Interviewer: An arginine in a loop of the target, an antitoxin, meets several residues of this nanobody at once.

The target sequence is MDWQERIVVNPDILVGKPVIRGTRLAVEFIIDLLAEGWSEPEVLRNYPGITREDIQACLRYASELLKAERVYPLSV

The starting nanobody is EVQLVESGGGLVQPGRSLTLSCAASGSTVSNAYMGWYRQAPGKQRELVAAITFGITNYADSVKGRFTISRDNAKNSIYLQMNSLRPEDTALYYCARLSWRLDGKDYWGQGTQVTVSS

How do they fit together?

Designer: All structures and binding effects here are predictions, not measurements, and may be mistaken. Numbering runs sequentially along each chain, without an antibody scheme. That arginine, target R24, forms a salt bridge with binder D105, hydrogen-bonds with the backbone of the CDR3 loop and lies against binder Y33 and L97. CDR2 covers target L14, K17 and F29.

Interviewer: What does N57T+L97Y+R100F do to the binder?

Designer: It is predicted to weaken binding. Originally, N57 in CDR2 and R100 in CDR3 hydrogen-bond to the target backbone at L14 and P48, respectively, while L97 touches target R24. The mutant cannot be placed reliably, so the cause is unclear.

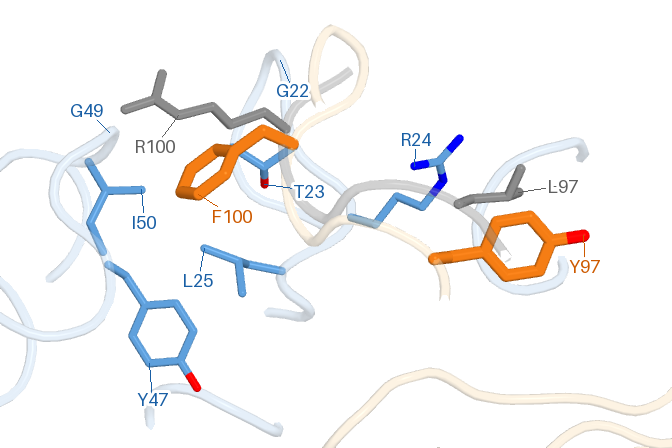
R100F and L97Y near target R24, Y47 and G49, with old side chains gray, new ones orange and target residues blue. In every panel, a dashed line is a polar contact in that particular model; some don't hold up in repeat predictions, and the text doesn't count them.

Interviewer: And Y33V+L101V+D105H?

Designer: Predicted affinity is lower. Valines shorten Y33 in CDR1, beside target L14, and L101 in CDR3, beside target I13, while histidine removes the negative charge paired with target R24. Any of these could matter, but the new pose is uncertain.

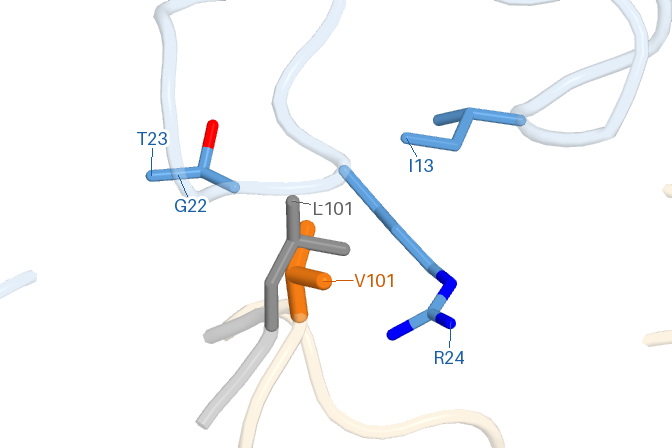
L101V beside target I13, G22, T23 and R24.

Interviewer: What about F53L alone?

Designer: This CDR2 replacement is predicted to be deleterious. F53 rests against two target aromatics, F29 and Y47. Leucine may cover them less well in this setting, though there is no dependable pose to show it.

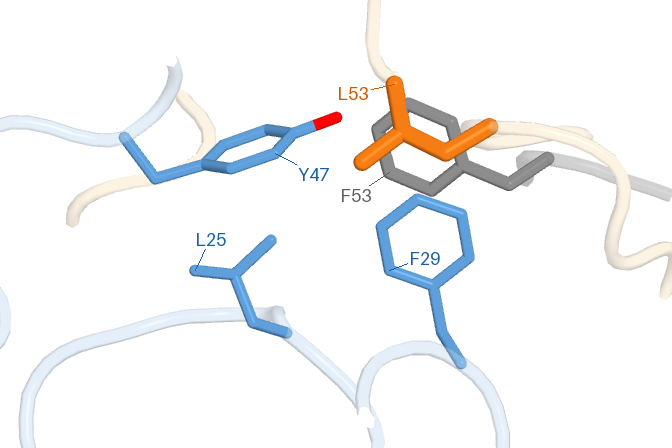
F53L near target L25, F29 and Y47.

Interviewer: How does T52K+F53Y+L97Y fare?

Designer: It is predicted to weaken binding, so the start remains the incumbent. T52 only grazes target L14. Adding a charge there and a hydroxyl at 53 might suit this hydrophobic area poorly, but the mutant's contacts are unresolved.

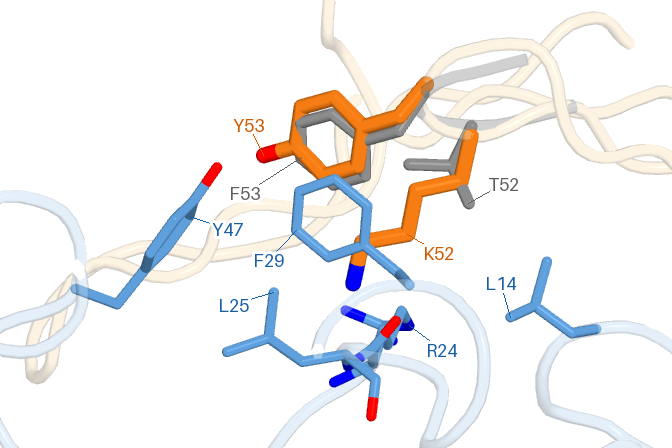
F53Y and T52K laid onto the earlier design's pose, near target L14, F29 and Y47.

Interviewer: And N57Y+W99Y?

Designer: Predicted affinity is much higher, and this becomes the incumbent. Y57 gives up asparagine's bond to the target L14 backbone, but lies against target L14, K17 and E28 and hydrogen-bonds to E28. In CDR3, Y99 keeps tryptophan's backbone bond to target R24 and its packing with L25, Y47 and P48, adding a hydrogen bond to the P48 backbone. Either tyrosine could help by combining a ring with a polar tip, apparently outweighing binder Y33's lost bond to target L14.

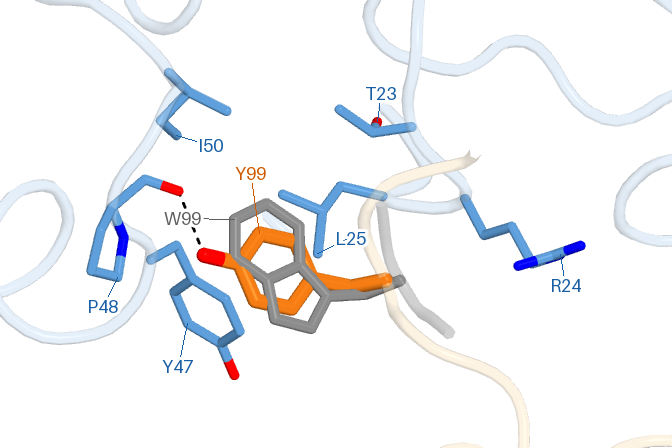
W99Y among target R24, L25, Y47 and P48.

Interviewer: What happens with Y57F?

Designer: Removing the hydroxyl is predicted to weaken binding. F57 touches target L14 and V15 but loses K17 and E28, and binder L97 leaves target R24. The hydroxyl may help position the ring.

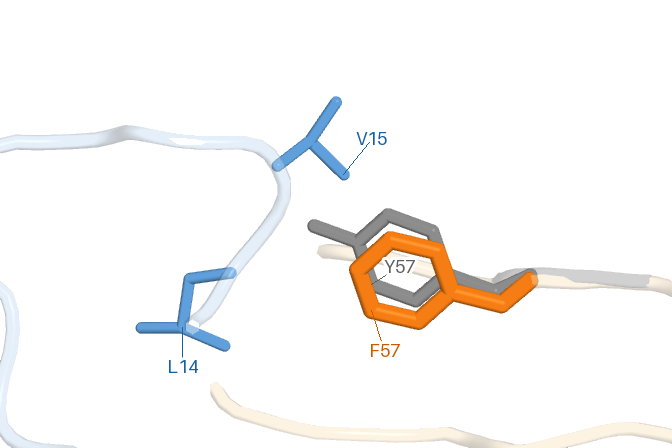
Y57F near target L14 and V15, with the old binder laid onto the new pose.

Interviewer: And Y33F+F53L+I55S?

Designer: The combination is predicted to be beneficial and is carried forward. F33 keeps target R24 and trades L14 for L25 and F29. L53 retains target F29 but loses Y47, while S55 in CDR2 leaves F29 and merely brushes target E28. F53L alone is unfavorable in the starting design, so either its context matters or its companions compensate.

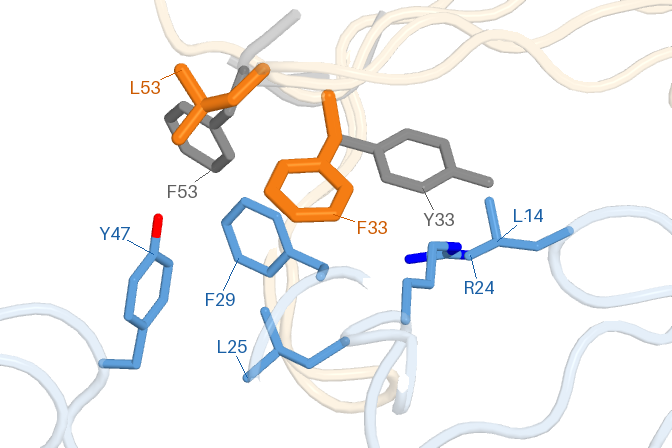
Y33F and F53L near target L14, R24, L25 and F29.

Interviewer: What about A59D+L101Q?

Designer: Predicted affinity is far lower. D59 in CDR2 presses a charge against hydrophobic target V15, which alanine hardly reaches. Q101 keeps the backbone bond to target G22 and adds a hydrogen bond to the T23 backbone, but loses leucine's contact with R24. Burying either polar group may cost more than the new bond repays.

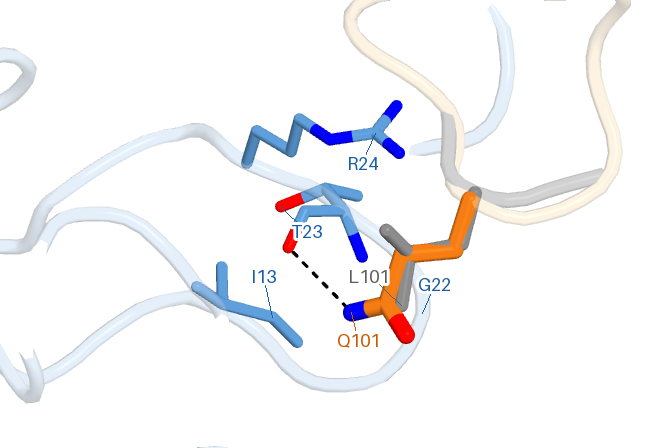
L101Q beside target I13, G22, T23 and R24.

Interviewer: How about F33Y+G54S+Y57D?

Designer: That is predicted to weaken binding greatly. Y33 regains its bond to the target L14 backbone but leaves L25 and F29, and S54 adds only glancing contact. D57 forms a salt bridge with target K17 and touches V15, yet loses tyrosine's contacts with L14 and E28. Lost packing may outweigh the polar gains, though no replacement is isolated.

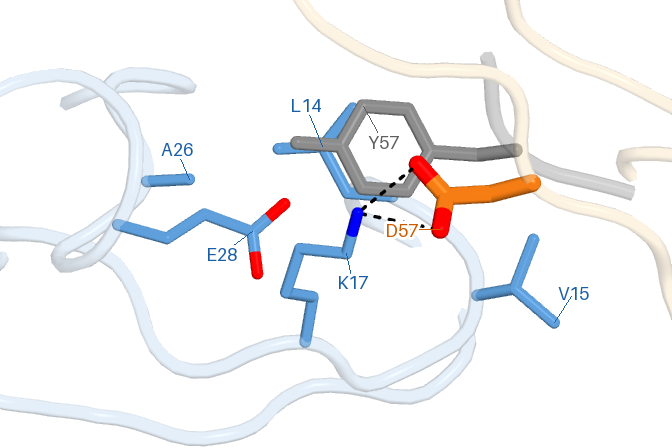
Y57D near target L14, V15, K17 and E28.

Interviewer: And R100N?

Designer: It is predicted to be deleterious. Both side chains only skim target G22, T23 and R24, and asparagine loses faint contact with P48 and G49. Such marginal contacts do not explain the result.

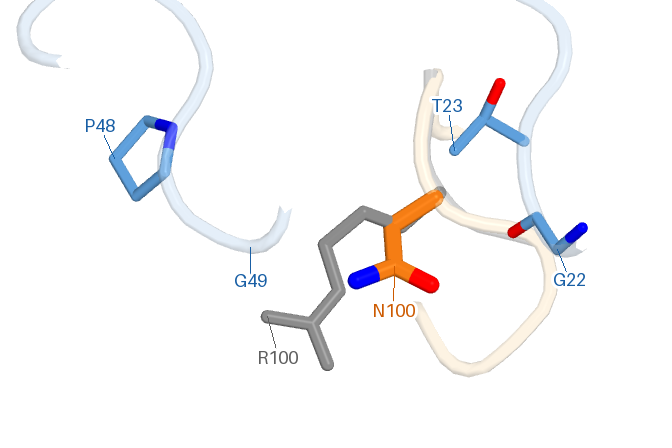
R100N near target G22, T23, P48 and G49.

Interviewer: What does Y57N+Y99W do?

Designer: Restoring these starting residues makes predicted affinity much lower. N57 hydrogen-bonds to target K17 but loses L14 and E28. W99 reaches target T23 and I50 but lacks the bond to the P48 backbone. This supports the tyrosine pair without separating their contributions.

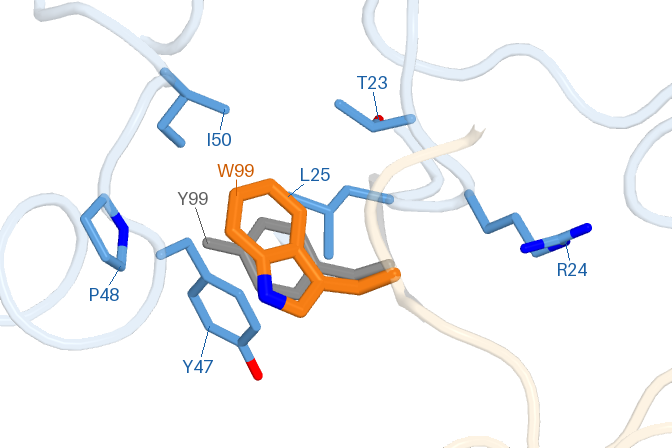
Y99W among target T23, L25, Y47, P48 and I50.

Interviewer: And T52L?

Designer: It is predicted to strengthen binding greatly, giving a new incumbent. Threonine has no stable target contact here, whereas leucine reaches target F29, plausibly burying more of that hydrophobic ring. Binder F33 shifts from target L25 to L14. Binder Y57 gains target A26 and loses its hydrogen bond to E28, so that particular bond appears dispensable.

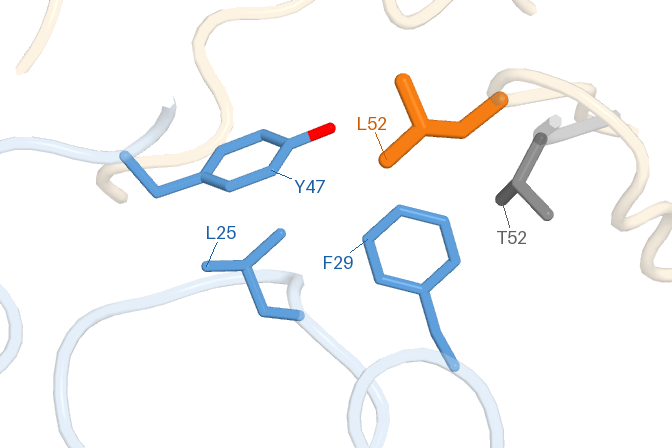
T52L near target L25, F29 and Y47.

Interviewer: How does F33Q+L53Y+Y57M compare?

Designer: It is predicted to be strongly deleterious. Q33 bonds to the target R24 backbone but leaves L14. Y53 exchanges target W38 for L25, and M57 touches target V15 instead of L14, K17 and A26. Binder framework residue L47 also loses target L14 and V15. Uncovering L14 is a plausible shared cost.

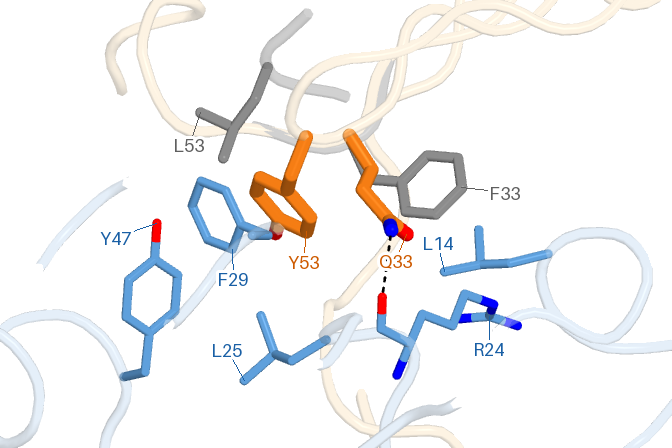
L53Y and F33Q near target L14, R24, L25 and F29, with the old binder laid onto the new pose.

Interviewer: What about S55M+L97V?

Designer: Predicted affinity is far lower. M55 settles against target E28 and F29, where serine makes little contact, and V97 still meets target R24. Binder L47 loses target V15, but the contacts offer no clear reason for so large a drop.

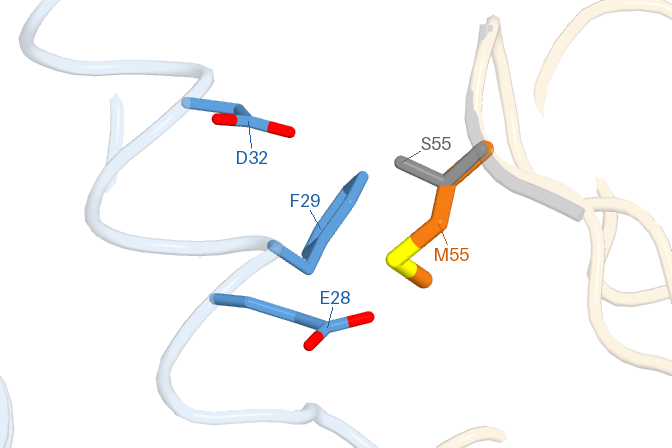
S55M beside target E28, F29 and D32.

Interviewer: And F33V+Y99L?

Designer: This mutant is predicted to weaken binding sharply. V33 keeps target R24 but loses L14. L99 retains the backbone bond to target R24 and contact with Y47, while losing L25 and P48. The smaller side chains probably leave surface uncovered, despite a new bond from binder R100 to the target G49 backbone.

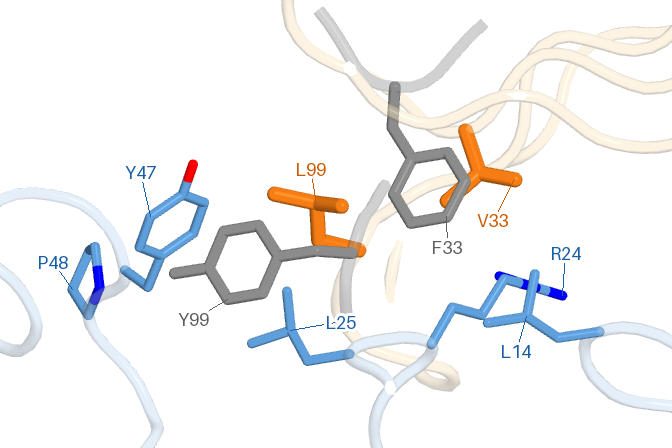
Y99L and F33V near target L14, R24, Y47 and P48.

Interviewer: What happens with Y58G+Y99D?

Designer: Predicted affinity is lower. D99 keeps the backbone bond to target R24 and touches L25 and Y47, but loses both packing and hydrogen bonding with P48. Binder R100 gains target G49. Position 58 scarcely meets target V15 either way, though glycine might loosen CDR2, so the cause remains open.

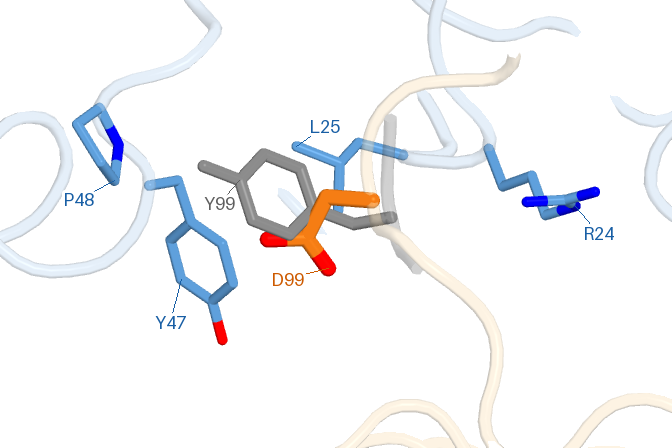
Y99D among target R24, L25, Y47 and P48.

Interviewer: Which design is best overall?

Designer: The incumbent carrying Y33F+T52L+F53L+I55S+N57Y+W99Y, with a confidently modelled interface and much higher predicted affinity than the start.

Its sequence is EVQLVESGGGLVQPGRSLTLSCAASGSTVSNAFMGWYRQAPGKQRELVAAILLGSTYYADSVKGRFTISRDNAKNSIYLQMNSLRPEDTALYYCARLSYRLDGKDYWGQGTQVTVSS

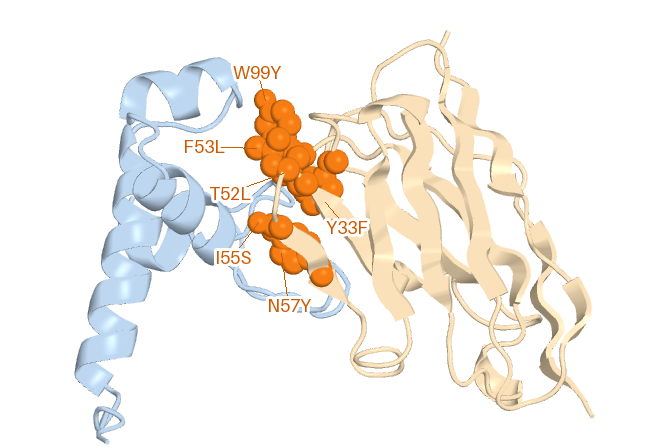
The whole final complex, with the target pale blue, the binder pale orange and side chains that differ from the start as orange spheres.

Interviewer: What does this target want from a binder?

Designer: The predictions favor hydrophobic cover for target F29 and L14. Leucine at binder position 52 has the clearest individual support, joining L53 over target F29, while binder F33, L47 and Y57 cover target L14. Tyrosine is preferred to phenylalanine at 57. It is also favored at 99, where it combines packing with a bond to the target P48 backbone, although that evidence comes from paired replacements.

Around target R24, the favored design keeps binder L97 and L101, the backbone bonds from 98, 99 and 101, and acidic D105. It also retains arginine at 100 and a small serine at 55. The predictions argue against combinations that remove the rings at 33, 57 or 99, or put polar groups at 59 and 101, even when a new hydrogen bond or salt bridge appears.